Interviewer: The target is bacterial chemotaxis response regulator protein-glutamate methylesterase 2.

Target sequence: MKKVRVLIIDDSHVIRDVLTEILNSSPGIEVVGTAEDPLIAREMIKQLNPDVLTLDIEMPRMDGITFLRNLMRLRPMPVVMISALTESNAEVTLTALELGAVDFIAKPSGDTEEGMNDYAEEIIAKVITASKANFKKAE

Starting minibinder: SNEDEEEQRFNAMLAVIEHFAAAGNWDVAKKLVKRLLKRNSSSHAFERLYRIFRGFPSLFGKFLKDVGEYLIEEGRYKPYERFVDVVERN

Predicted structure:
Amino acid sequence: MKKVRVLIIDDSHVIRDVLTEILNSSPGIEVVGTAEDPLIAREMIKQLNPDVLTLDIEMPRMDGITFLRNLMRLRPMPVVMISALTESNAEVTLTALELGAVDFIAKPSGDTEEGMNDYAEEIIAKVITASKANFKKAE
Amino acid sequence: SNEDEEEQRFNAMLAVIEHFAAAGNWDVAKKLVKRLLKRNSSSHAFERLYRIFRGFPSLFGKFLKDVGEYLIEEGRYKPYERFVDVVERN
Repeated sequence: MKKVRVLIIDDSHVIRDVLTEILNSSPGIEVVGTAEDPLIAREMIKQLNPDVLTLDIEMPRMDGITFLRNLMRLRPMPVVMISALTESNAEVTLTALELGAVDFIAKPSGDTEEGMNDYAEEIIAKVITASKANFKKAE
Repeated sequence: SNEDEEEQRFNAMLAVIEHFAAAGNWDVAKKLVKRLLKRNSSSHAFERLYRIFRGFPSLFGKFLKDVGEYLIEEGRYKPYERFVDVVERN
């Protein structure tokens, strides 16, 4: 049975480590890499050809929306957003879905590592479901 | 299929809206509802929104009033008729 190959894009090493542990705990998923910024992510996508991305919408060094917009224009693929769902990012989260992200995972407020573990089963399910989305490649 | 992907995305947008509705934040929820309705103003979309906001009594009256007013103010009379029909059926 083929595992869903995931690349995690998040500038927090804690979140990258926690998501890696959560996703790799599923027999149907393999985390093939993690990227701390969109420049690294773009190179890793080319080299690893992952099935699904998880993408932090609020990366301080580079606008996650700009990354997503360019990705969906040039190499459309399944993306699950990671969003805190604050008042300040509510419209940006909807923008990501409008740009083609297939779903989102809500970050809990407070201790991010503990909160992500509380949602492990949901995260796994969303990544697996996202992997089944059909995308028309740009030509 | 593209229909399955579009439905998944639509459900995700509703979940974002529901998140702010559950927090009691009509100001944000309303902005997101308006954005959703620019993309999809079918009877199905109104039924889904109705079901969400019926679950939040403190916002339900605001939802009914402000969405109706929005549609009229924008001159969107066919969507308004669909919205009223959904409200009357429930």

Designer: Every structure and outcome here is a computed prediction, untested by experiment.

Interviewer: What does R9F/V16A/N25I do to the binder?

Designer: Predicted affinity falls sharply. Originally, R9 touches target G100, V16 rests against target L85, L94 and F104, and N25 hydrogen-bonds to target E87. The candidate cannot be placed reliably, so lost hydrophobic bulk and a lost hydrogen bond are only plausible causes.

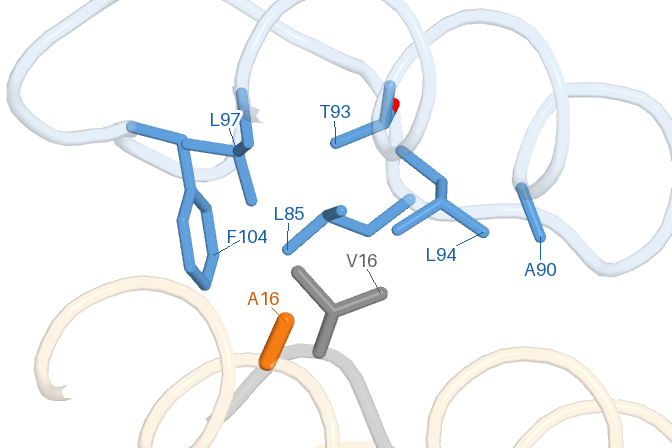
V16A near target L85, L94 and F104, with the old side chain gray, the new one orange and target residues blue. The close-ups each come from a single predicted structure, whose polar contacts are dashed; the text goes by what most predictions agree on, which may be fewer bonds.

Interviewer: What about V28N/R35K, in the second helix?

Designer: It is computed to be very unfavorable. V28 normally meets target E87, while R35 hydrogen-bonds to target T95 and the E91 backbone and forms a salt bridge with E98. Lysine keeps the charge with less hydrogen-bonding capacity, but no dependable arrangement emerges to show what matters.

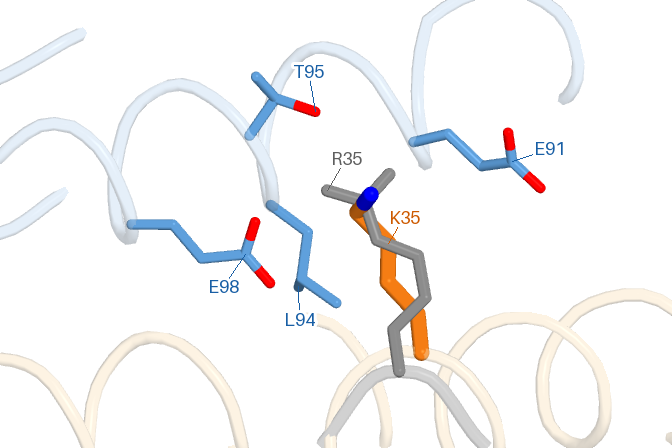
R35K beside target E91, L94, T95 and E98.

Interviewer: And S1L/R39Y?

Designer: That comes out behind in the prediction. Binder position 1 has no lasting contact either way. R39 lies against target E98 and tyrosine does not, so removing a positive charge near that acid may be the cost.

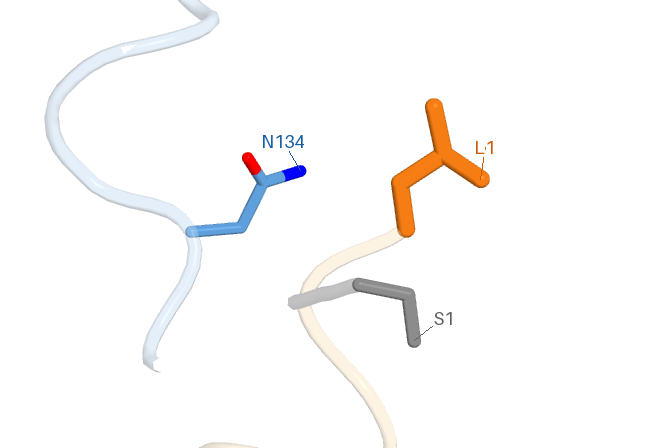
S1L with target N134.

Interviewer: How does R9E/A12G/N25D fare?

Designer: It is predicted to diminish binding greatly. E9 and D25 bring negative charges near target E98 and E87, respectively, probably causing repulsion. In the first helix, glycine also gives up most of A12's fit against target L97, D103 and F104.

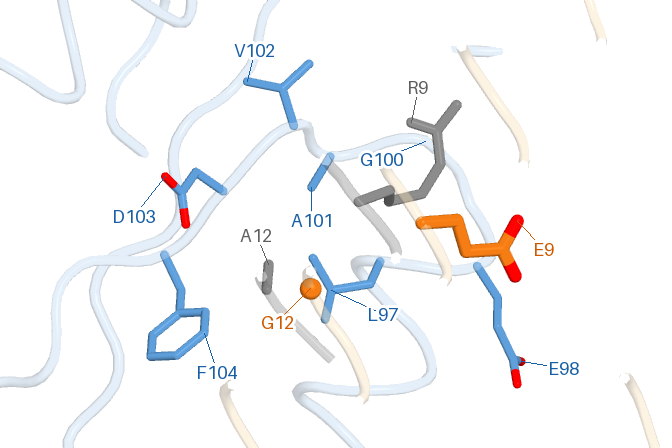
R9E and A12G near target L97, E98, G100 and F104.

Interviewer: What happens with R9I/L32W/R35Y?

Designer: It is predicted to be very harmful, and its placement is uncertain. L32 nestles against target A90, E91 and L94, where tryptophan may be too large, and tyrosine cannot reproduce R35's salt bridge.

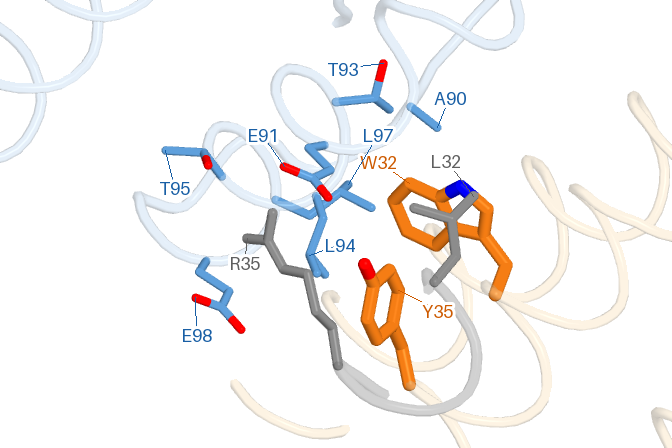
L32W and R35Y near target A90, E91, L94 and E98.

Interviewer: And E3I/E5A/M13K?

Designer: Predicted affinity rises, making this the current lead. The binder's previously loose N-terminal segment now engages a target loop region. I3 makes backbone hydrogen bonds with target K132 and N134, while A5 bonds likewise with N134 and leans on F135. Binder Q8 gains a bond to target T129's backbone, and K13 keeps methionine's neighbors. The backbone pairing may explain the gain, though no swap is isolated.

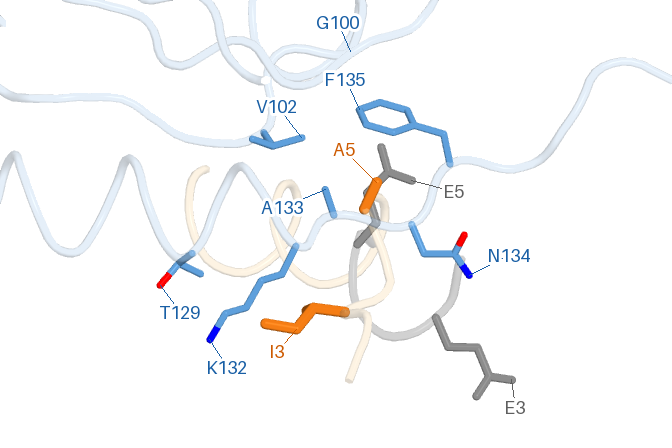
E5A and E3I near target K132, N134 and F135.

Interviewer: What does Q8L/R35Q do on that background?

Designer: It is predicted to boost binding, and both swaps carry forward. L8 gives up the bond to target T129 but adds A133 to its V102 contact, a nonpolar setting suited to leucine. Q35 replaces the salt bridge to target E98 with a hydrogen bond and still bonds to T95.

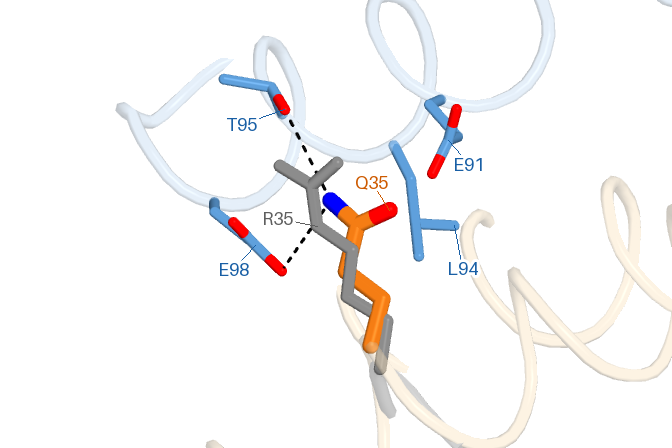
R35Q facing target L94, T95 and E98.

Interviewer: How about I3E/L32I?

Designer: It comes out far behind in the prediction. E3 preserves the backbone bonds, so those alone are evidently insufficient. I32 keeps target L94 but loses A90 and E91, and binder Q35 loses its bond to target T95. Isoleucine's branching may fit poorly, though either swap could be responsible.

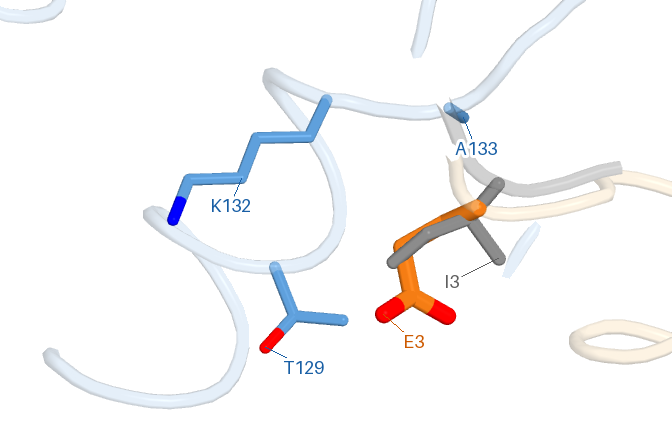
I3E beside target T129, K132 and A133.

Interviewer: And Q35R/F56Y?

Designer: The pair is predicted to be harmless but no help, so the current lead stays. R35 recovers its salt bridge with target E98, while binder loop position 56 stays off the interface. Arginine and glutamine seem comparable here, hinting that Q8L drives the earlier gain.

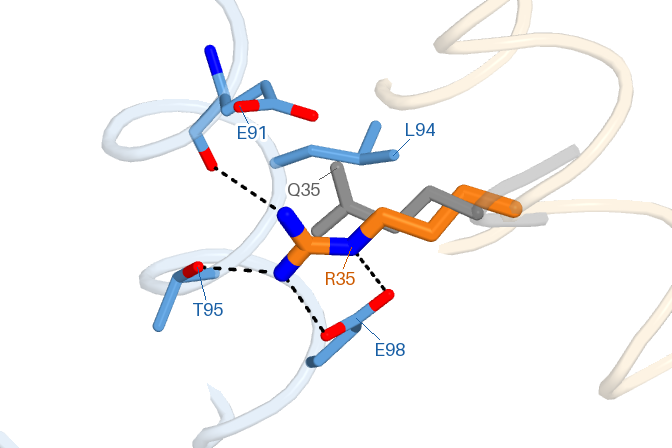
Q35R facing target E91, T95 and E98.

Interviewer: What comes of H19V/V28L?

Designer: Predicted affinity falls steeply. V19 still touches target L85, and L28 keeps target E87 while adding A90. The contacts do not explain this loss.

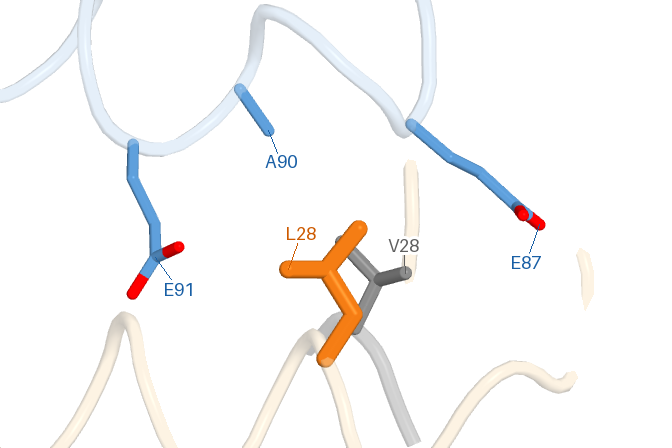
V28L near target E87, A90 and E91.

Interviewer: And I3Y/H19N?

Designer: Predicted affinity is essentially unchanged, and neither swap is kept. Y3 retains the backbone bonds and also reaches target T129, while N19 meets target L85 as histidine does. Both positions appear to allow some variety.

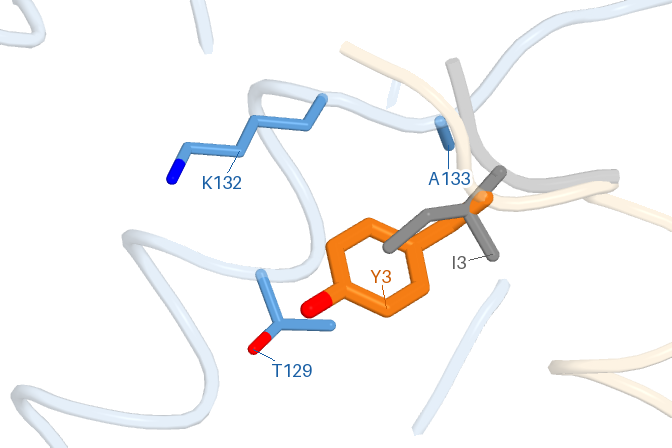
I3Y beside target T129 and K132.

Interviewer: What about A5Y/F20S/V28N?

Designer: It is computed to be strongly unfavorable. F20 covers target L85, T86, E87 and A90, all of which serine abandons. Y5 bonds to the backbone of target G100 instead of N134, and binder I3 and N25 lose bonds to target K132 and E87, respectively. Both ends of the interface seem disturbed.

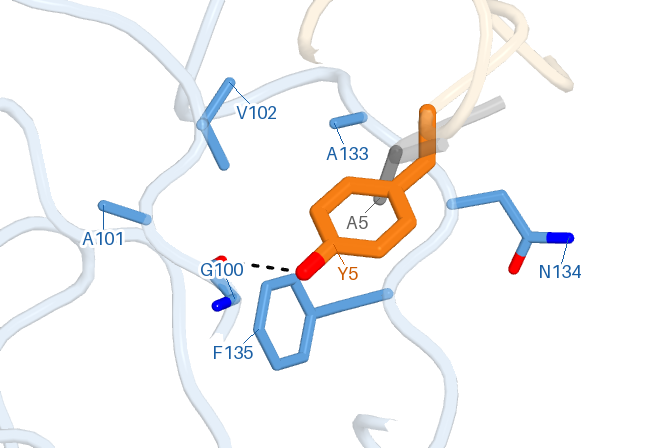
A5Y among target G100, V102, A133 and F135.

Interviewer: How does L8I/A12V/Q35R do?

Designer: It is predicted to diminish binding substantially. I8 and V12 keep the same partners, but binder K13 and A15 lose contact with target E98 and F104, respectively. Since R35 is tolerated elsewhere, the beta-branched residues are likelier culprits, perhaps displacing the first helix.

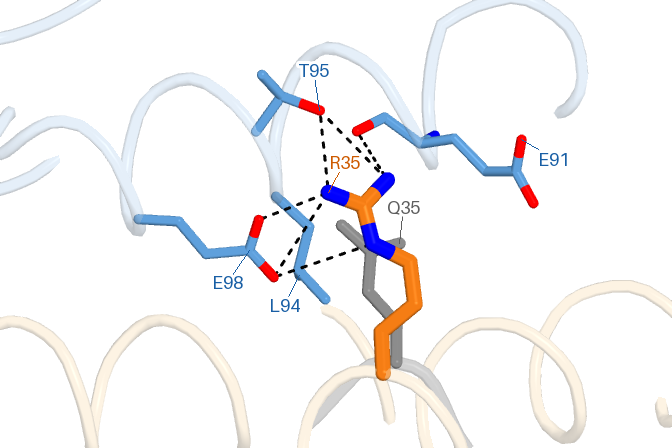
Q35R near target E91, L94, T95 and E98.

Interviewer: And F20V/L32R?

Designer: This candidate lands far behind in the prediction. V20 only grazes target A90. R32 gains a salt bridge with target E91 but leaves A90, suggesting that a charge pair cannot make up for the lost hydrophobic cover.

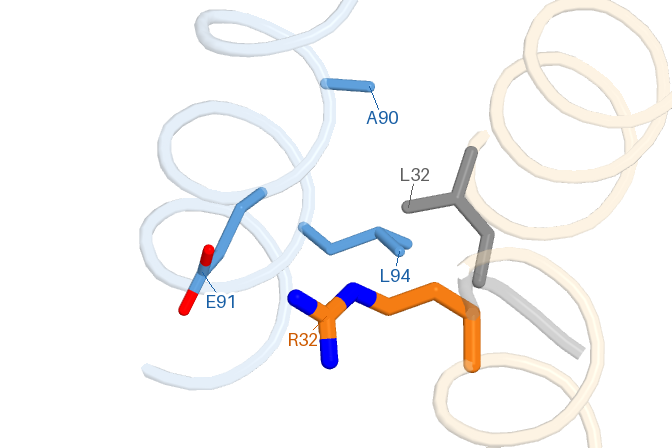
L32R beside target A90, E91 and L94.

Interviewer: What does D4Q/Q35V do?

Designer: It is predicted to be markedly harmful. Binder position 4 merely brushes target N134 either way. V35 retains target L94 but cannot hydrogen-bond to T95 or E98, which is the likelier cause.

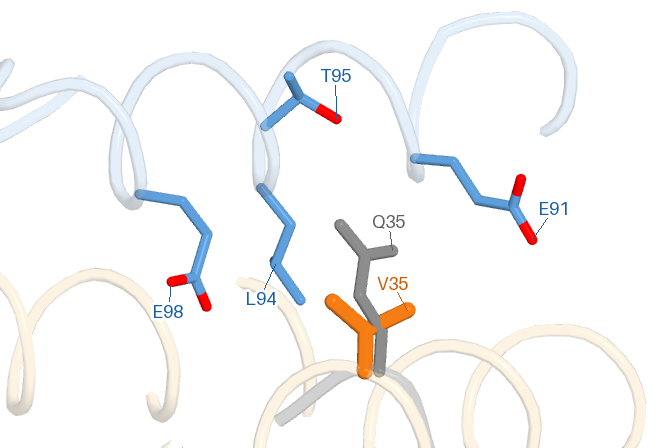
Q35V facing target L94, T95 and E98.

Interviewer: And N2E/R9Q/V16L?

Designer: It comes out ahead in the prediction and becomes the current lead. L16 trades target L85 for T93 while keeping L94 and F104, perhaps filling that hydrophobic patch better. Q9 adds a hydrogen bond to target G100's backbone, and E2 touches target N134 as asparagine does. The credit cannot be divided.

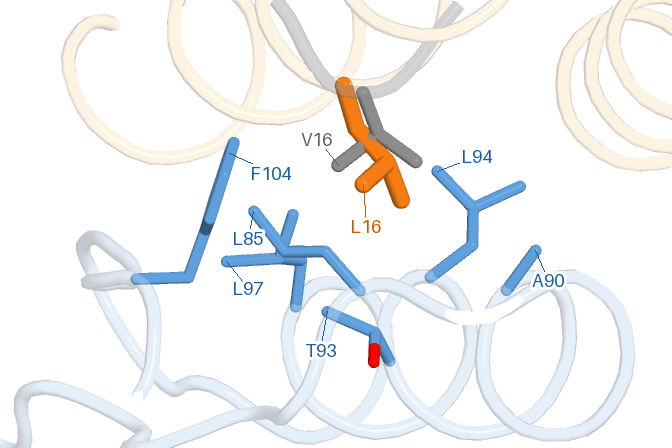
V16L among target L85, T93, L94 and F104.

Interviewer: What about S1E/V28Y/Q35I?

Designer: Predicted affinity falls a long way. Binder position 1 remains peripheral. Y28 gains hydrogen bonds to target E91 and the E87 backbone, but binder L32 loses target A90 and E91, and binder F20 loses target L85, suggesting crowding. I35 also forfeits the bond to target T95.

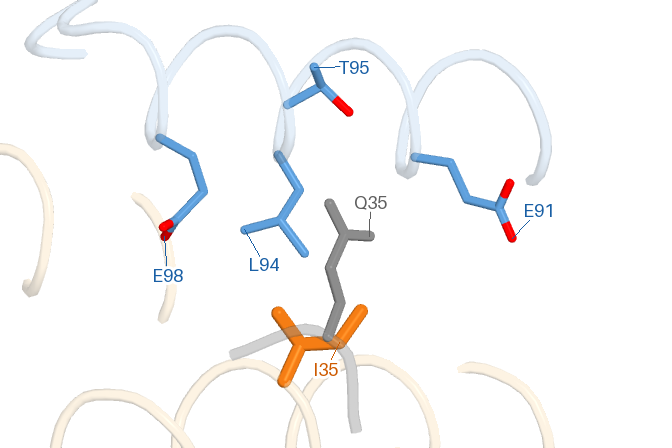
Q35I facing target L94, T95 and E98.

Interviewer: Which design is best overall?

Designer: The one carrying N2E/E3I/E5A/Q8L/R9Q/M13K/V16L/R35Q, which comes out far ahead of the start in the prediction, with a confidently modelled interface.

Final sequence: SEIDAEELQFNAKLALIEHFAAAGNWDVAKKLVKQLLKRNSSSHAFERLYRIFRGFPSLFGKFLKDVGEYLIEEGRYKPYERFVDVVERN

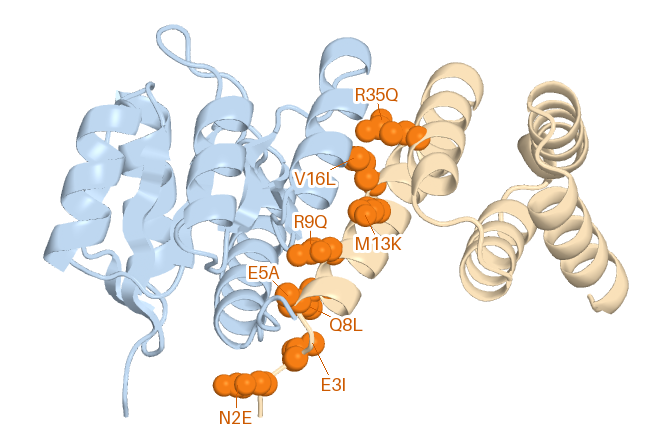
The final complex, with the target pale blue, the binder pale orange and side chains that differ from the start as orange spheres.

Interviewer: What does this target want from a binder?

Designer: The predictions favor a closely fitted hydrophobic face. The binder's first helix supplies leucine at 8 against target V102 and A133, a small alanine at 12 and leucine at 16 against target F104, and phenylalanine at 20 over target L85 and A90. The second supplies a compact valine at 28 and leucine at 32, the latter against target A90 and L94.

Around that face, they favor polar partners: binder N25 for target E87, Q9 for target G100, glutamine or arginine at 35 for target T95, and R39 near target E98. Isoleucine or tyrosine at binder position 3, with alanine at 5, accompanies backbone pairing to target K132 and N134.

They disfavor acids beside target E87 and E98, smaller residues at binder position 20, extra bulk at 28, and beta-branched residues at 12, 32 or 35. Because the swaps come in groups, each of these preferences is an inference.